# Editing a nanobody against a gamma-butyrobetaine hydroxylase-like domain

The starting design was a 117-residue nanobody (VHH) that had no reliably predicted position on its target, a bacterial gamma-butyrobetaine hydroxylase-like N-terminal domain-containing protein. Nothing here was measured; all structures and outcomes were computed.

Target sequence: MPTPTNIYPIDANTIGIEWDDGRQTKYALRNLRGSCRCAVCVNEVTGQRVVFPEHIPENIRALEARPVGRYALQFVWSDGHDSGIYTFDYLRELGKNG

Starting nanobody: EVQLVESGGGLVQPGRSLTLSCAASGSSLSKYTNGWYRQAPGKQRELVAAISRRPIHYADSVKGRFTISRDNAKNSIYLQMNSLRPEDTALYYCARFDGHHVAKAYWGQGTQVTVSS

Residues are numbered sequentially along each chain, without an antibody numbering scheme. Each round edited the baseline, meaning the best design up to that point.

## Round 1: G99T + H101R

The prediction for G99T + H101R was essentially unaltered binding. Both edits lay in the binder's CDR3, where a flexible glycine became a branched threonine and a histidine became a positively charged arginine. The nanobody still could not be placed reliably, and the start remained the baseline.

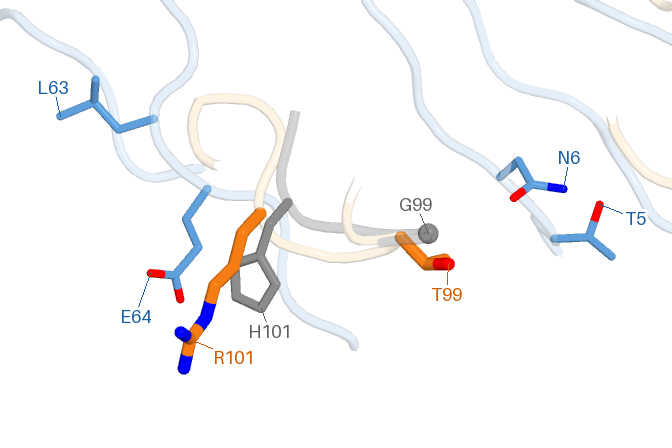
G99T + H101R beside target Thr5, Asn6, Leu63 and Glu64, with old side chains in gray, new ones in orange and target residues in blue. Each close-up shows one of several predicted models, with close polar atoms joined by dashes; the discussion ignores those that don't recur across predictions.

## Round 2: F97L + G99A

The binder was modified through F97L + G99A, and its predicted affinity held steady. Exchanging an aromatic ring for leucine and adding a methyl group at position 99 left CDR3 without a defined footing on the target. Neither edit was kept.

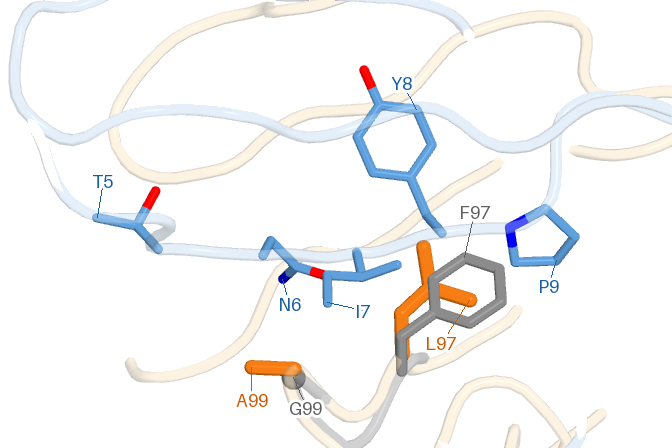
F97L + G99A with the target stretch from Thr5 to Pro9.

## Round 3: G99R

The bottom line on G99R was that modelled binding was unaffected. A long, positive side chain at this CDR3 position did not by itself settle the nanobody on the target, and the baseline stood.

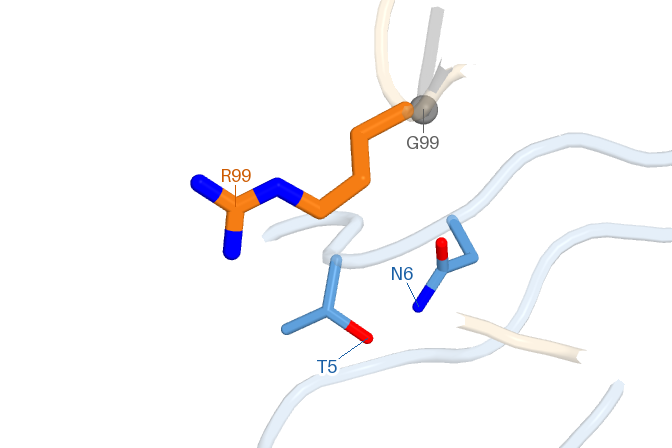
G99R near target Thr5 and Asn6.

## Round 4: I56R + H101N

The I56R + H101N variant underperformed the baseline in predicted binding. It replaced a hydrophobic CDR2 residue with a charged one and put a small amide in CDR3. With neither design dependably placed, contacts could not explain the decline or assign it to one edit. Both were dropped.

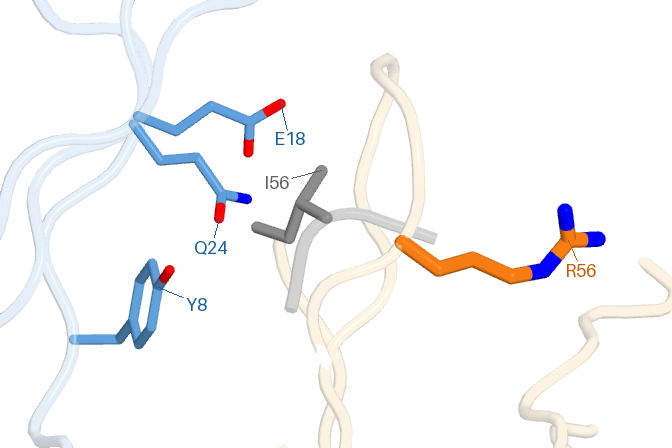
I56R with target Tyr8, Glu18 and Gln24.

## Round 5: F97M + G99D

For F97M + G99D, the computed result was about the same binding. A flexible methionine and a negatively charged aspartate in CDR3 left the binding geometry unresolved, and the starting design stayed as the baseline.

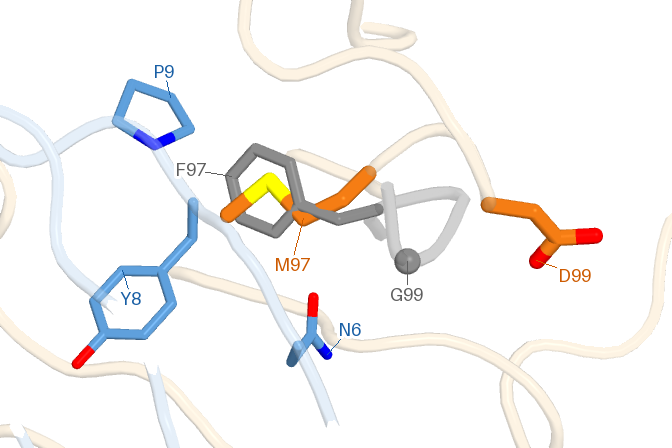
F97M + G99D beside target Asn6, Tyr8 and Pro9.

## Round 6: H57N + V102P

With H57N + V102P, the binder's predicted affinity rose. The nanobody now took up a credible position on the target. In CDR2, Asn57 hydrogen-bonded to target Tyr8 and lay against it, while Pro102 in CDR3 rested on the neighbouring strand residue, target Ile7.

Proline restricts the backbone and may have held CDR3 in a shape that suited this strand, while asparagine offered the tyrosine a compact polar partner. The edits came together, so neither could take sole credit. Both entered the baseline.

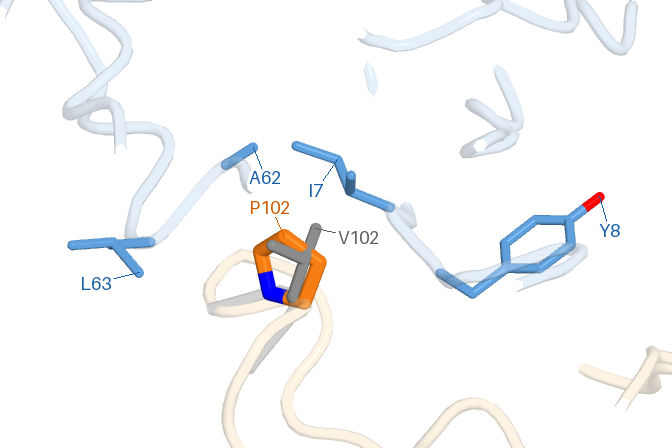
V102P among target Ile7, Tyr8, Ala62 and Leu63.

## Round 7: S52R + A103S

The upshot of S52R + A103S was poorer predicted binding. In the baseline, Ser52 in CDR2 hydrogen-bonded to target Glu18, and Ala103 in CDR3 sat against target Leu63. The variant lost its well-defined placement altogether.

Arginine might have seemed a natural partner for glutamate, but it may have been too long for the space serine occupied. Alternatively, a hydroxyl at 103 may have suited the nonpolar leucine poorly. Both edits were discarded.

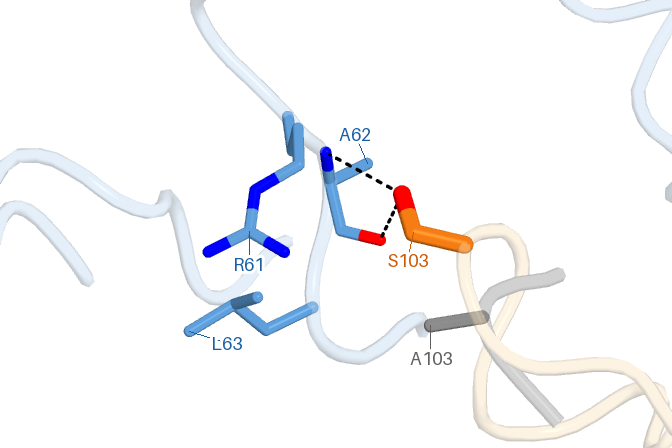
A103S next to target Arg61, Ala62 and Leu63.

## Round 8: H100F

The H100F variant outperformed the baseline in modelled binding. His100 in CDR3 had only grazed target Ala65. Phe100 nestled against target Pro4, Thr5, Ile7 and Ala65 and formed a main-chain hydrogen bond with that alanine. Binder Pro102 also gained contact with target Ala62.

This largely nonpolar patch probably suited a phenyl ring better than the more polar imidazole. The edit was carried forward.

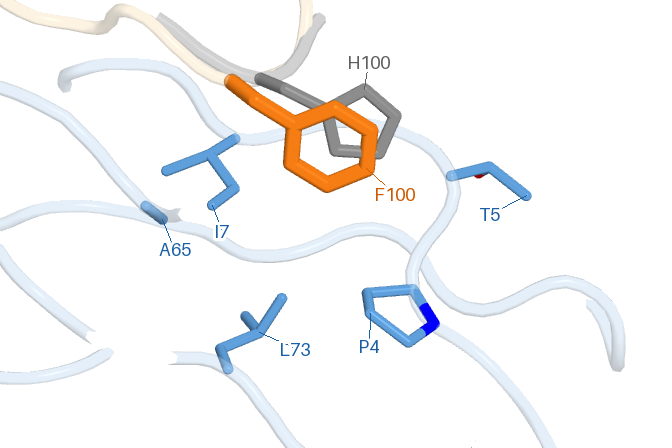
H100F with target Pro4, Thr5, Ile7, Ala65 and Leu73.

## Round 9: T33V + A103G

Modelling of T33V + A103G indicated little change in binding. In CDR1, Val33 preserved threonine's packing against target Asn6 and Tyr8 but lacked the hydroxyl that had hydrogen-bonded to Asn6. In CDR3, Gly103 only brushed target Ala62 and Leu63, where alanine had rested on Leu63.

Unless the edits offset each other, neither that hydrogen bond nor the alanine methyl seemed to matter much. The baseline was retained.

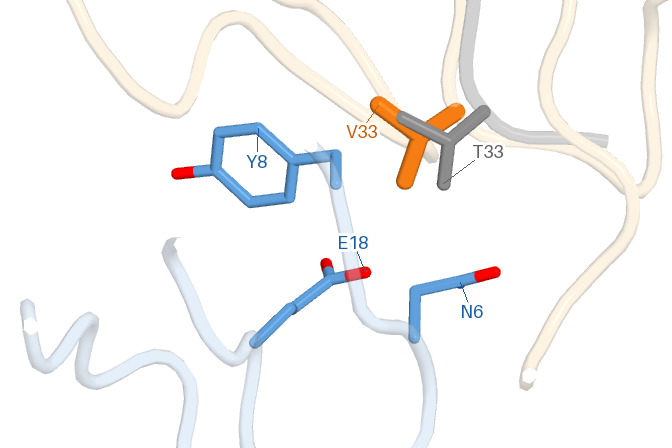
T33V beside target Asn6, Tyr8 and Glu18.

## Round 10: G99M

When the binder was altered through G99M, its expected affinity fell. Gly99 had made a main-chain hydrogen bond with target Ile7. Met99 instead spread along target Pro4, Thr5, Asn6 and Ile7, and binder Phe100 lost its packing against Pro4, Ile7 and Ala65.

Methionine may have competed with its neighbour for the same patch and shifted the loop. Binder Pro102 gained contact with target Glu64, and binder Ala103 a main-chain hydrogen bond with target Ala62, but these apparently did not compensate. The edit was rejected.

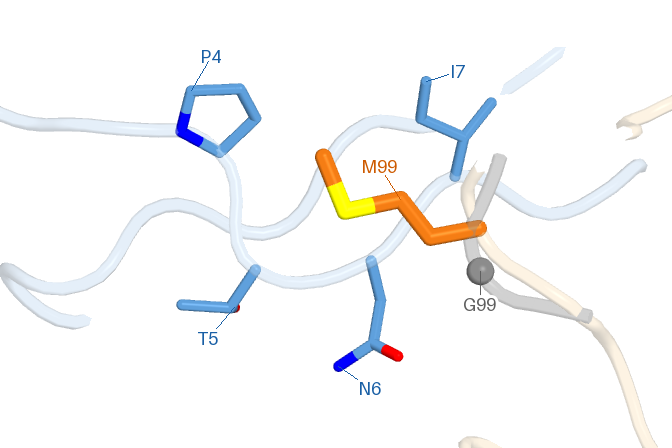
G99M along target Pro4, Thr5, Asn6 and Ile7.

## Round 11: I56A + A103G

The net result of I56A + A103G was weaker computed binding. Ile56 in CDR2 had lain against target Tyr8, Glu18 and Gln24, whereas the short Ala56 made no lasting contact. Gly103 again only skimmed target Ala62 and Leu63. Binder Asn57 picked up packing and a hydrogen bond with target Gln24.

Since A103G had been tolerated in round 9, losing the isoleucine's bulk was the likelier cause, although I56A was not tested alone. Neither edit was kept.

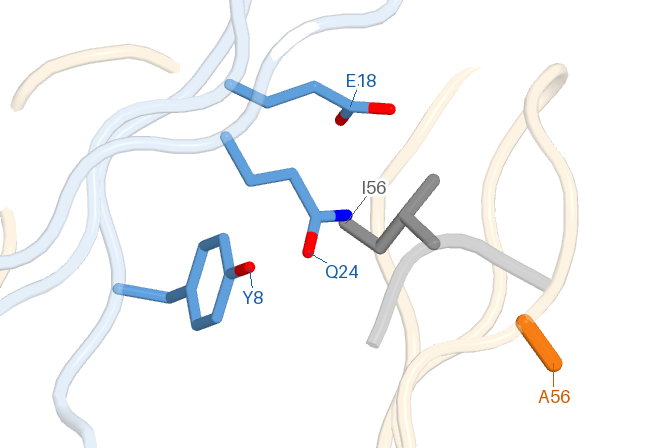
I56A with target Tyr8, Glu18 and Gln24.

## Round 12: G99L + F100I

The G99L + F100I variant fell far short of the baseline in predicted binding. Binder Gly99 and Phe100 had made main-chain hydrogen bonds with target Ile7 and Ala65, respectively, and the ring had covered the patch around them. After the edits, the nanobody could no longer be positioned with any assurance.

Leucine may have disturbed the loop as methionine seemed to, and a beta-branched isoleucine may have been a poor substitute for a flat ring. Their effects could not be separated, and both were dropped.

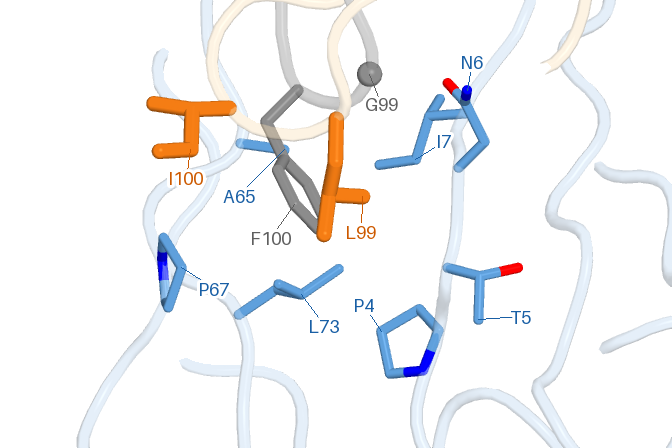
G99L + F100I with target Pro4 to Ile7, Ala65, Pro67 and Leu73.

## Round 13: N57M

The prediction for N57M was roughly unchanged binding. Met57 in CDR2 gave up the hydrogen bond to target Tyr8 but stayed against that residue and also reached target Lys26 and Gly98. Binder Leu47 gained contact with Tyr8 as binder Ala50 lost it. Broader packing plausibly balanced the missing polar bond, and the baseline kept Asn57.

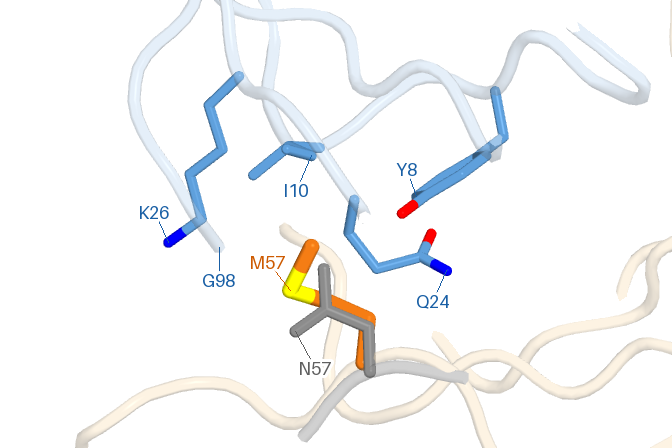
N57M among target Tyr8, Ile10, Gln24, Lys26 and Gly98.

## Round 14: N57D + G99R

The binder was modified through N57D + G99R, and its modelled affinity rose. Asp57 retained the hydrogen bond and packing with target Tyr8 and added a salt bridge to target Lys26. Arg99 preserved glycine's main-chain hydrogen bond with target Ile7, although binder Phe100 stopped packing against target Ala65.

Aspartate has nearly the shape of asparagine, so it could add a complementary charge with little disruption. That was a plausible source of the gain, but N57D was not isolated, and G99R had been tried alone only before the nanobody had a defined position. Position 99 could evidently hold a large residue. Both edits joined the baseline.

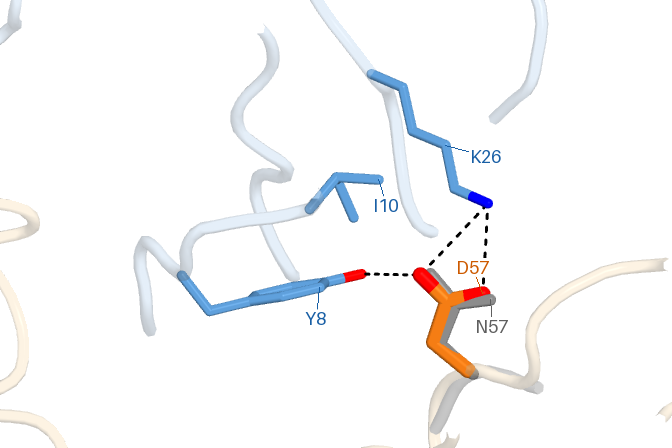
N57D beside target Tyr8, Ile10 and Lys26.

## Round 15: F100N

The bottom line on F100N was poorer predicted binding. Asn100 kept the main-chain hydrogen bond with target Ala65 but lost the ring's contacts with target Pro4, Thr5, Ile7 and Pro67. Together with round 8, this suggested that the position's value lay in covering nonpolar surface, which a small amide could not do. Phe100 stayed.

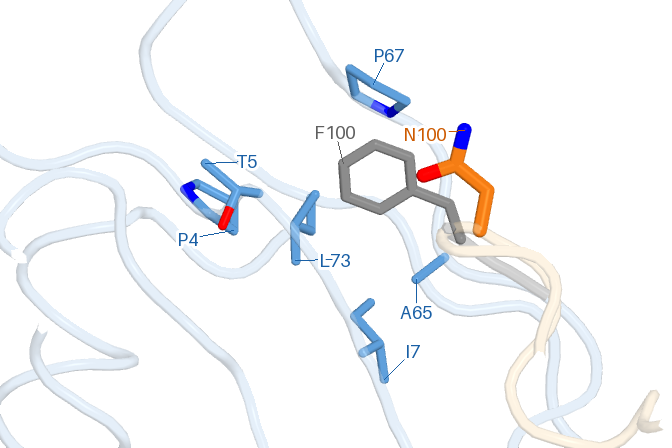
F100N with target Pro4, Thr5, Ile7, Ala65, Pro67 and Leu73.

## Round 16: S52Y + H101R

The S52Y + H101R variant surpassed the baseline in computed binding. In CDR2, Tyr52 traded serine's hydrogen bond to target Glu18 for packing against target Asn6. In CDR3, Arg101 stayed against target Glu64 and replaced histidine's hydrogen bond to it with a salt bridge.

Nearby, binder Ile56 gained packing with target Asn6 as binder Thr33 lost it, binder Pro102 reached target Tyr8, and binder Phe100 drew away from target Pro4. The charge pair, the added aromatic surface or both could have produced the gain. Both edits were carried forward.

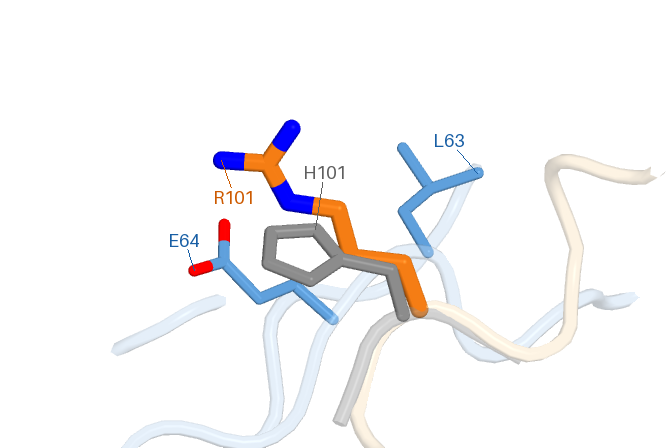
H101R next to target Leu63 and Glu64.

## Round 17: R54T

For R54T, binding was predicted to be about the same. Neither arginine nor threonine at this CDR2 position touched the target consistently, which probably explained why removing the charge mattered so little. The edit was not adopted.

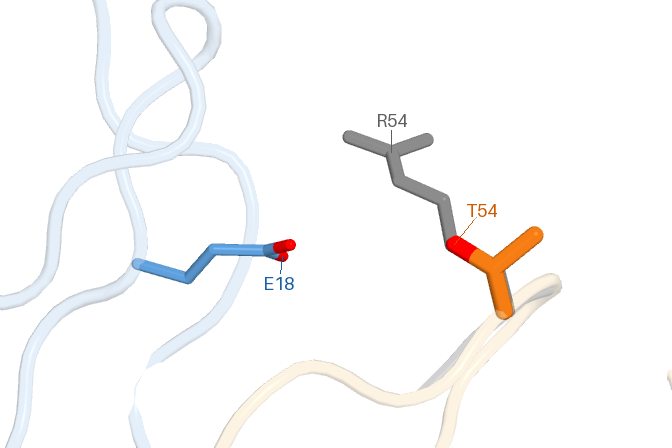
R54T with target Glu18.

## The final design

The best design overall came from round 16 and differed from the start by S52Y + H57D + G99R + H100F + H101R + V102P. It was predicted to bind far better than the start, though confidence in its modelled interface was only moderate.

Final nanobody: EVQLVESGGGLVQPGRSLTLSCAASGSSLSKYTNGWYRQAPGKQRELVAAIYRRPIDYADSVKGRFTISRDNAKNSIYLQMNSLRPEDTALYYCARFDRFRPAKAYWGQGTQVTVSS

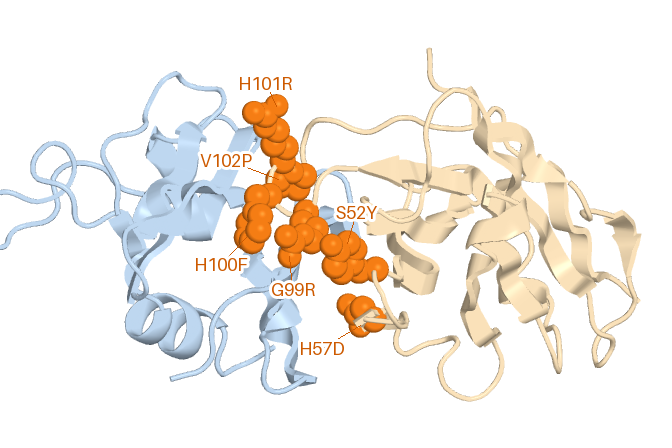
The whole final complex, with the target in pale blue, the binder in pale orange and side chains that differ from the start as orange spheres.

## What this target wants from a binder

The predictions favored a binder that covered the target strand from Thr5 to Ile10 and the nearby stretch from Ala62 to Ala65. CDR3 joined the two through main-chain hydrogen bonds, from Arg99 to target Ile7 and from Phe100 to target Ala65. The clearest side-chain preference was for a nonpolar aromatic ring at binder position 100. Proline at 102, against target Ile7, Tyr8 and Ala62, arrived in a favorable pair of edits.

Around this core, the favored designs carried complementary charges: aspartate at 57 for target Lys26 and arginine at 101 for target Glu64. They also had a bulky hydrophobic residue at 56 against target Tyr8 and a tyrosine at 52 against target Asn6. Each of these preferences rested on paired edits. The binder's unchanged Tyr37, Leu47 and Phe97 covered target Tyr8 to Ile10, and its Thr33 hydrogen-bonded to target Asn6.

The predictions disfavored histidine or asparagine at 100, and methionine at 99, where arginine was accommodated with the main-chain bond intact. With less certainty, because they came in pairs, they also argued against leucine at 99 with isoleucine at 100, alanine or arginine at 56, and arginine at 52 with serine at 103.